Substitutions in a nanobody against a putative zinc protease domain

A binder at this site had to cover exposed nonpolar side chains while also accommodating the acidic residues and lysines among them, whose charges are costly to remove from water. The target was a putative ATP-dependent zinc protease domain-containing protein from Bacteroidota, and the binder was a 116-residue nanobody (VHH). All structures and outcomes below were computed, and none was measured.

Target sequence: MPKKTIGRIDKADFPTLDLFGIDIKIDTGAYTSSIHCHKVLVDNDELVCLFYDEGHPYYNGKEIRFKEYTFAKVKSSNGVVQKRYKVKTTIVLFEKEYSISLTLSTREDMKYPILIGRKFLTKKFIVDVTQKDVSFNNKK

Starting nanobody: QLQLVESGGGLVQAGGSLRLSCTASGSTYLMGWFRQGPGKEREFVAVIYVITGLTYYVDSVKGRFTISRDNAKNTLYLQMNSLKSEDTAVYYCAAKGGPGSNQWYWGKGTRVTVSS

The two are predicted to dock like this:
Amino acid sequence: MPKKTIGRIDKADFPTLDLFGIDIKIDTGAYTSSIHCHKVLVDNDELVCLFYDEGHPYYNGKEIRFKEYTFAKVKSSNGVVQKRYKVKTTIVLFEKEYSISLTLSTREDMKYPILIGRKFLTKKFIVDVTQKDVSFNNKK
Amino acid sequence: QLQLVESGGGLVQAGGSLRLSCTASGSTYLMGWFRQGPGKEREFVAVIYVITGLTYYVDSVKGRFTISRDNAKNTLYLQMNSLKSEDTAVYYCAAKGGPGSNQWYWGKGTRVTVSS
């Protein structure tokens, strides 16, 4: 099937996480996708992300819980390799379901709550940096 | 401005059924139900995507609740079966209408009370 075009930023849903219309950035400089958490902890064998999104005050402080998680090694911008929790979940873009893996990030300099990396984009999308909100504006 | 009007709440015995309705005044992209129980925060119950019909439910209602939509009437339904006392709440219809806003539009809510 032909690849869909996606812009440099968009809005997406993560319905199994109870997140809807969350800002995403398409980050072709990153291999793995990530979700920004102000805090990450384990509580009663569940992984907990304290979510924050300046564009969505309704979701700020929301605890997102994951029953299953793994780990990934991630190189930070200063070259330090760190271990991050990794989860699998469902993203909805263009009103279609896709599987995605997200690492949980606590970097204080993140400006978008969710970054979409090359692993997810590969074989599915062409990135057009001149466009934005292509999925959000789709009127099919 | 998208407006949502709920109906169908009431008192029902545990094990019973109830159907909620919500009529929207304009175009919608995503519609759903949230609820707020006594002394609790508002929680997600179910959503439906308007074009594709994809649905998602909170785990506690899976198999008991069914969300559906009548496109011609622009009306959202929640069929609630096998009701339990923990389902007692004010149920809110919610919707997202289109591009340019990530904001949920909310109805005023309809009260559901499940008695033993």
């Amino acid at each position: 099937m032909p690849k869909k075009t996606i812009g440099r930023i968009d809005k997406a849903d993560f319905p199994t996480l109870d997140l809807f219309g969350i800002d995403i950035k398409i980050d072709t400089g990153a291999y793995t996708s990530s979700i920004h958490c102000h805090k990450v902890l384990v509580d009663n064998d569940e992984l907990v992300c304290l979510f924050y999104d300046e564009g969505h005050p309704y979701y700020n402080g929301k605890e997102i819980r994951f029953k299953e998680y793994t780990f990934a090694k991630v190189k930070s911008s200063n070259g330090v390799v760190q271990k991050r929790y990794k989860v699998k979940t469902t993203i909805v873009l263009f009103e279609k379901e896709y599987s995605i893996s997200l690492t949980l990030s606590t970097r204080e300099d993140m400006k978008y709550p969710i970054l979409i990396g090359r692993k997810f984009l590969t074989k599915k999308f062409i990135v057009d940096v001149t466009q934005k909100d292509v999925s959000f504006n789709n009127k099919k | 401005q998208l407006q949502l009007v709920e109906s169908g709440g009431g008192l029902v015995q545990a094990g019973g059924s109830l159907r909620l309705s919500c009529t929207a005044s304009g175009s919608t992209y995503l519609m759903g139900w949230f609820r707020q129980g006594p002394g609790k925060e508002r929680e997600f119950v179910a959503v439906i995507y308007v074009i594709t019909g994809l649905t998602y439910y909170v785990d506690s209602v899976k198999g008991r609740f069914t969300i559906s939509r009548d496109n011609a009437k622009n009306t959202l339904y929640l069929q609630m079966n096998s009701l339990k006392s923990e389902d007692t709440a004010v149920y809110y219809c919610a919707a997202k209408g289109g591009p340019g806003s990530n904001q949920w539009y909310w109805g005023k809510g309809t009260r559901v009370t499940v008695s033993s």

Residues were numbered sequentially along each chain, without an antibody numbering scheme. In the starting model, binder L30, F44, V47, K96 and W104 gathered around F20, on a target strand. Binder Y29 and Y49 hydrogen-bonded to target D13, binder Y56 to target E97, and binder N102 to the backbone of target G21. Each mutant was made from the running best, initially this starting design, and compared with it.

1. Put simply, Y56K/P99Y was predicted to make the binder hold the target far less tightly. Binder Y56 had rested against target P15, T16 and V92 while hydrogen-bonding to E97, whereas binder P99 had only grazed target F136 and N137. The mutant could not be placed reliably on the target. Loss of the well-engaged tyrosine seemed the likelier cause, although the two substitutions were not separated.

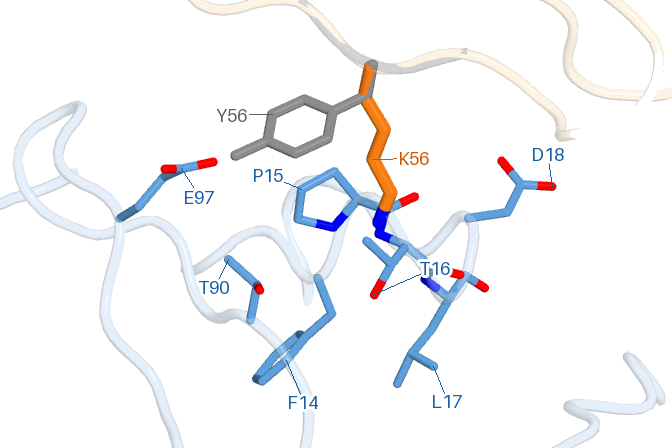
Y56K overlaid on the earlier pose, with the old side chain in gray, the new one in orange and target residues, including P15, T16 and E97, in blue. Only one of the repeated predictions is pictured each time, with dashes for its possible hydrogen bonds; the text goes by what most predictions agree on, which may be fewer bonds.

2. Y49F pushed predicted binding sharply downward. Binder Y49 had lain against the target strand residues D13 and V92 and hydrogen-bonded to D13, and the mutant gave no dependable binding geometry. Because phenylalanine keeps the ring and lacks only the hydroxyl, the result suggested that this carboxylate needed a polar partner when covered.

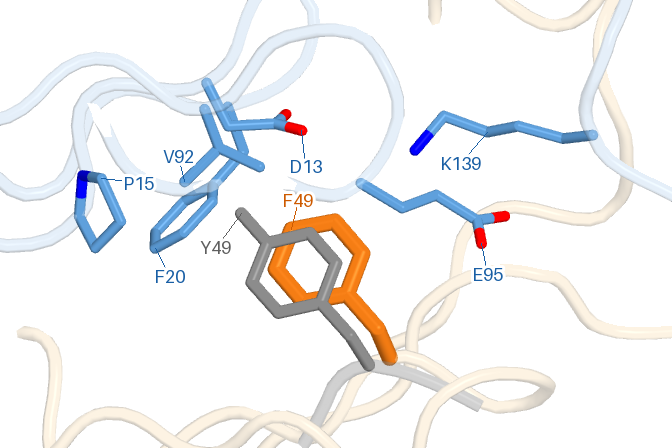
Y49F with target D13, P15, F20 and V92.

3. For Y56N, the computed binding verdict was strongly unfavorable. The model no longer settled on a clear pose. Asparagine can form hydrogen bonds, but it was probably too short and polar to replace a ring that spanned target P15, T16 and V92 and reached E97.

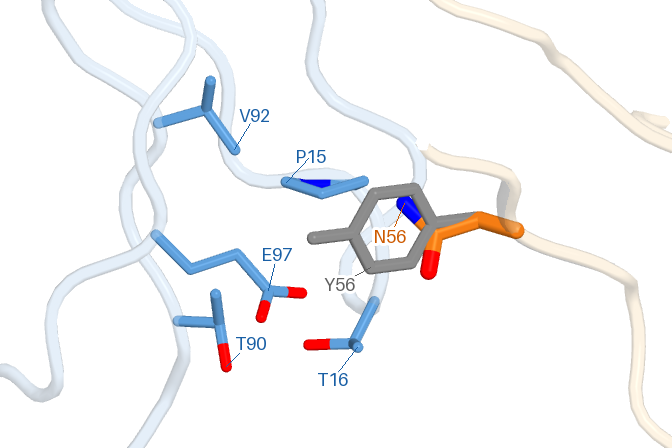
Y56N overlaid on the earlier pose, beside target P15, T16, V92 and E97.

4. When K96I/N102P was introduced, looser binding was predicted. Binder K96 had touched target F20, and binder N102 had met target K11 and H56 and hydrogen-bonded to the G21 backbone. Both new residues lay against target F136 instead. Binder L30 also left target F20, and binder W104 switched its hydrogen bond from target Y59 to H56. The new contacts apparently did not repay those lost, but neither substitution could be blamed alone.

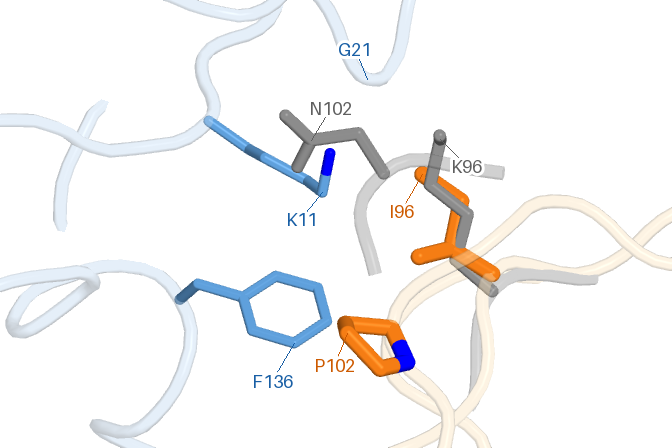
K96I/N102P with the old binder overlaid on the new pose, near target K11, G21 and F136.

5. Put simply, L54N made the modelled binder stick less tightly. Binder L54 had leaned on target E97, and the asparagine hydrogen-bonded to it instead, while binder T52 lost its packing against target E95. A new hydrogen bond may bring little when both partners must give up water to form it.

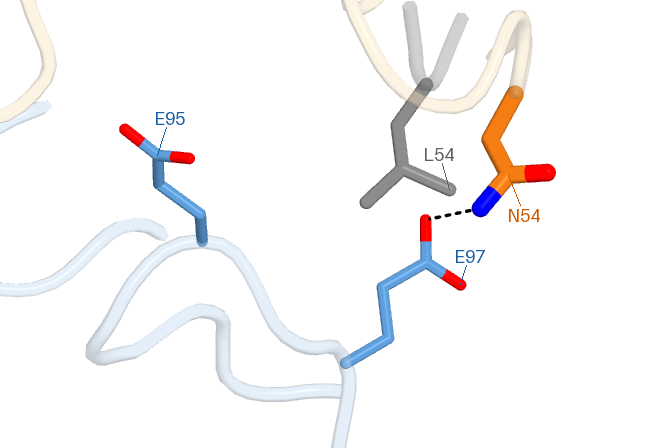
L54N with target E95 and E97.

6. L54F drove predicted binding steeply downward. No reliable pose remained to show what replaced the leucine's contact with target E97. Together with L54N, this suggested that a moderately sized aliphatic side chain suited the position better than an amide or a bulky ring.

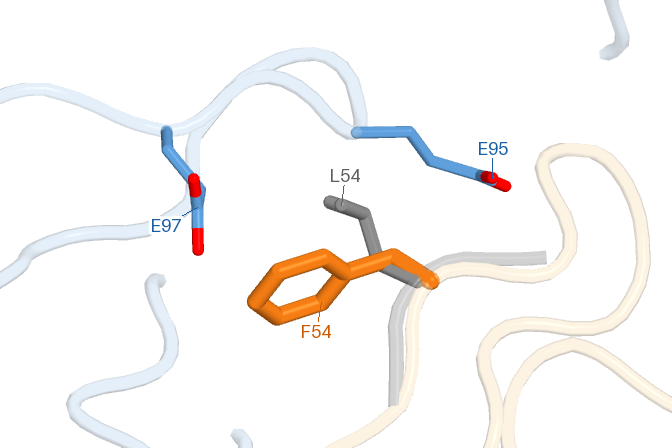
L54F overlaid on the earlier pose, beside target E95 and E97.

7. For I51K/W104Y, the predicted verdict was strongly unfavorable. Binder I51 had contacted target E95, and binder W104 had covered target F20 and hydrogen-bonded to Y59. The mutant's placement was uncertain. Lysine might have paired with target E95, but nearby K139 and K140 could have repelled it, and the smaller ring at binder position 104 may also have contributed.

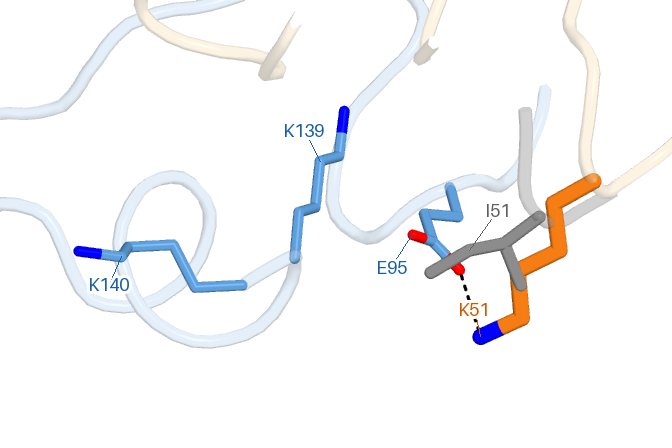
I51K with target E95, K139 and K140.

8. When G98L was introduced, far tighter binding was predicted. Binder G98, in the third antigen-binding loop, had made no lasting contact, whereas leucine lay against K139 and K140 at the target's C-terminus. Lysine carries its charge at the end of a hydrocarbon chain, and these chains plausibly offered leucine a nonpolar surface. This mutant replaced the starting design as the running best.

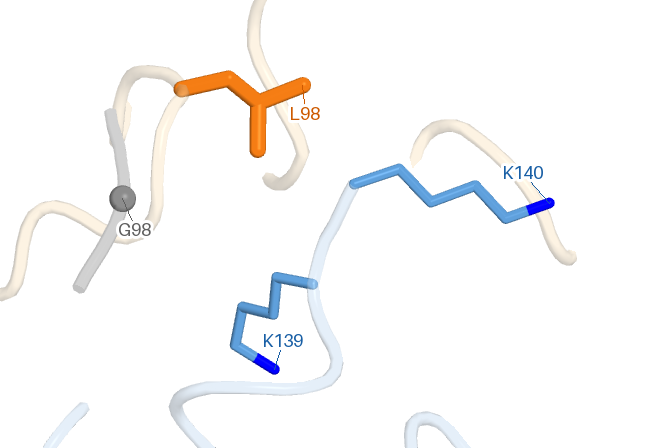
G98L with target K139 and K140.

9. In short, W104F left the binder predicted to stick about as before. In the running best, binder W104 rested on target F20 without its earlier hydrogen bond to Y59. Phenylalanine kept the F20 contact, and binder F34 joined it, so a smaller aromatic ring appeared sufficient. The substitution was not carried forward.

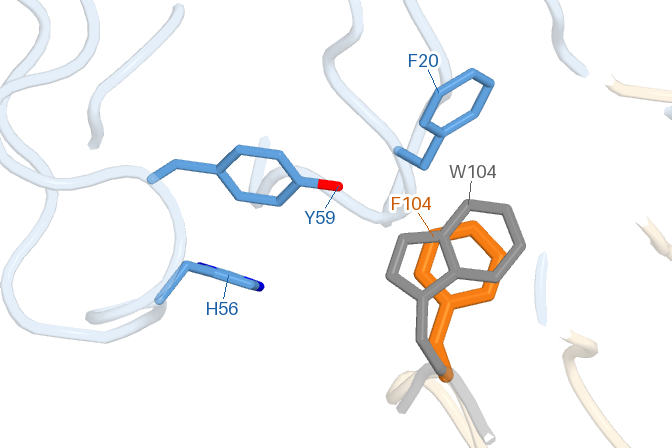
W104F with target F20, H56 and Y59.

10. I51S/W104D pushed computed binding downward. Serine exchanged the isoleucine's packing against target E95 for a hydrogen bond, while aspartate gave up the tryptophan's contact with target F20 and found no stable partner. A small charged group is a poor match for a phenyl ring, but either substitution could have caused the decline.

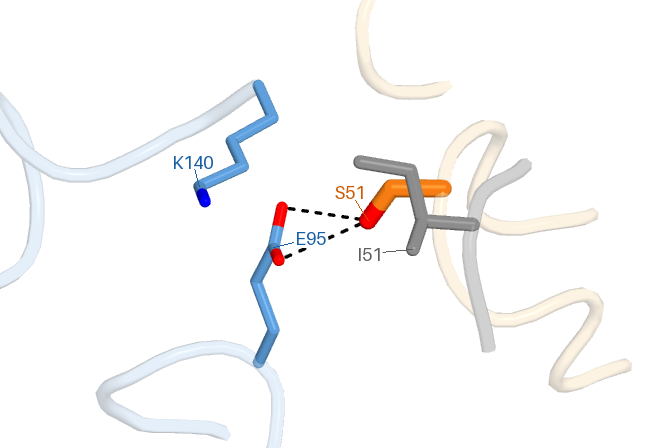
I51S with target E95 and K140.

11. For N102A/W104F, the modelled verdict was strongly unfavorable. Binder N102 had fitted against target K11, G21 and F136 and hydrogen-bonded to the G21 backbone, and alanine retained only the K11 contact. Binder F104 still met target F20. Since W104F alone had been about neutral, the loss pointed to N102A, probably through the missing hydrogen bond and reduced packing.

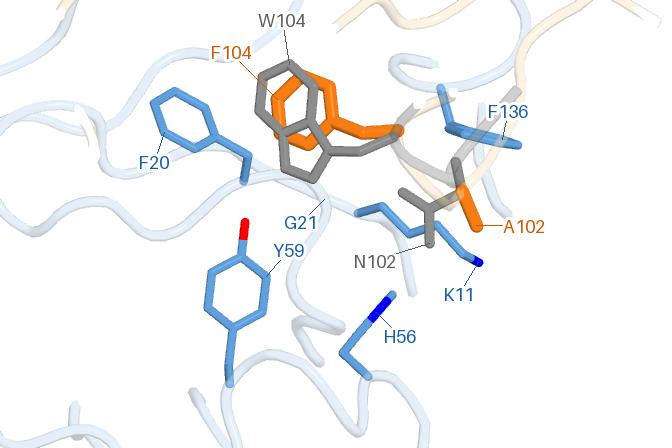
N102A/W104F with target K11, F20, G21 and F136.

12. When Y49L/G100V was introduced, much looser binding was predicted. No trustworthy pose emerged. Leucine could not supply the hydrogen bond from binder Y49 to target D13, consistent with the Y49F result. Binder G100 had only brushed target F136, although valine might also have restricted the loop's shape.

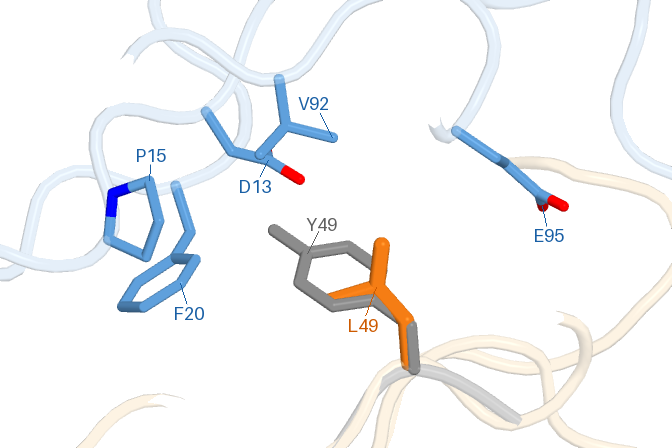
Y49L overlaid on the earlier pose, beside target D13, F20 and V92.

13. Put simply, L98E was predicted to make the binder stick far less tightly. Glutamate lost the leucine's contacts with target K139 and K140 and formed no persistent salt bridge, despite its complementary charge. Binder N102 also parted from target F136, and a new hydrogen bond from binder K96 to the target F20 backbone did not compensate. This supported nonpolar packing as the source of leucine's advantage.

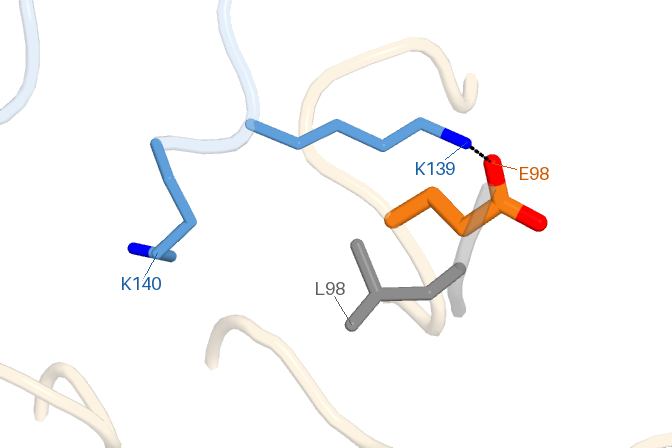
L98E with target K139 and K140.

14. Y29D sent predicted binding sharply downward. In the running best, binder Y29 lay against target K139, and the mutant could not be positioned with confidence. As at position 98, an acid failed to replace a side chain packed against lysine. Shorter reach or repulsion by target E95 may have been responsible.

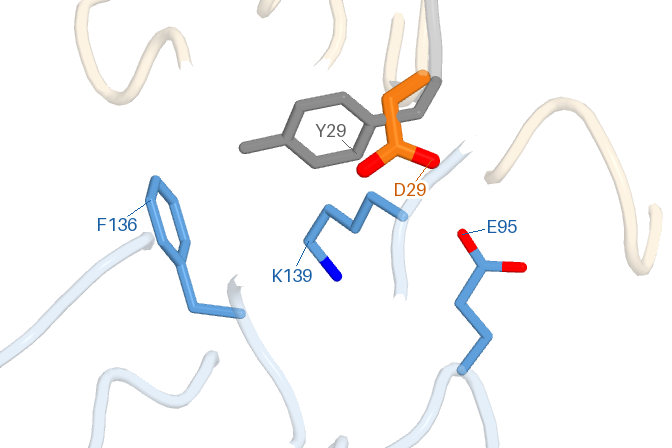
Y29D overlaid on the earlier pose, beside target E95, F136 and K139.

15. For P99R/Q103D, the predicted verdict was favorable. Neither original residue had held a stable contact in the running best. Binder R99 hydrogen-bonded to the backbone of target K139, while binder D103 remained unengaged and binder T52 lost its packing against target E95. The new bond was a plausible explanation, but an indirect effect of Q103D could not be excluded. Both substitutions were kept.

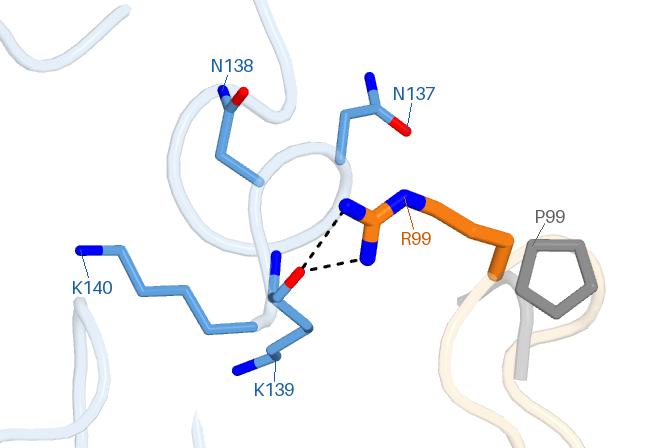
P99R with target N137, N138, K139 and K140.

The best design overall was G98L/P99R/Q103D, which had a confidently modelled interface and was predicted to bind far better than the starting nanobody.

Final nanobody: QLQLVESGGGLVQAGGSLRLSCTASGSTYLMGWFRQGPGKEREFVAVIYVITGLTYYVDSVKGRFTISRDNAKNTLYLQMNSLKSEDTAVYYCAAKGLRGSNDWYWGKGTRVTVSS

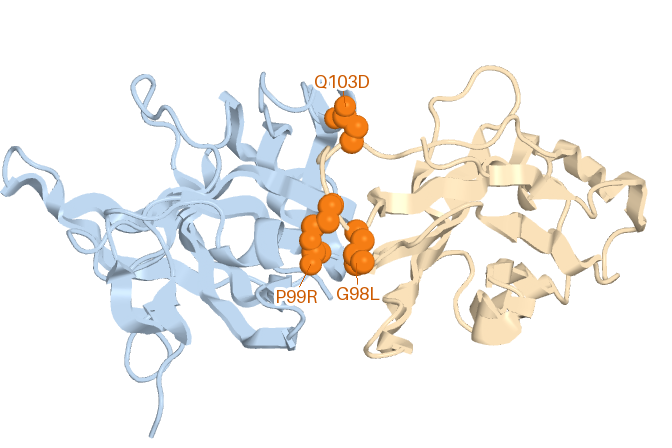
The final complex, with the target in pale blue, the binder in pale orange and the G98L/P99R/Q103D side chains as orange spheres.

The predictions favored nonpolar packing combined with well-placed hydrogen bonds. Binder L30, F44, V47, K96 and W104 surrounded target F20, with phenylalanine serving about as well at 104. The preferred polar anchors were binder Y49 for target D13, binder Y56 for target E97, with its ring on P15 and T16, and binder N102 for the target G21 backbone. The target's terminal lysines were best met by packing from binder Y29, I51 and L98, accompanied by a backbone hydrogen bond from R99, which was tested only with D103. Leucine was preferred at binder position 54, although it made no steady contact in the final model.

The predictions disfavored stripping the anchors of their rings or hydrogen-bonding groups, and trading packed side chains for short polar ones. Acids at binder positions 29 and 98 fared especially poorly, even with target lysines close by.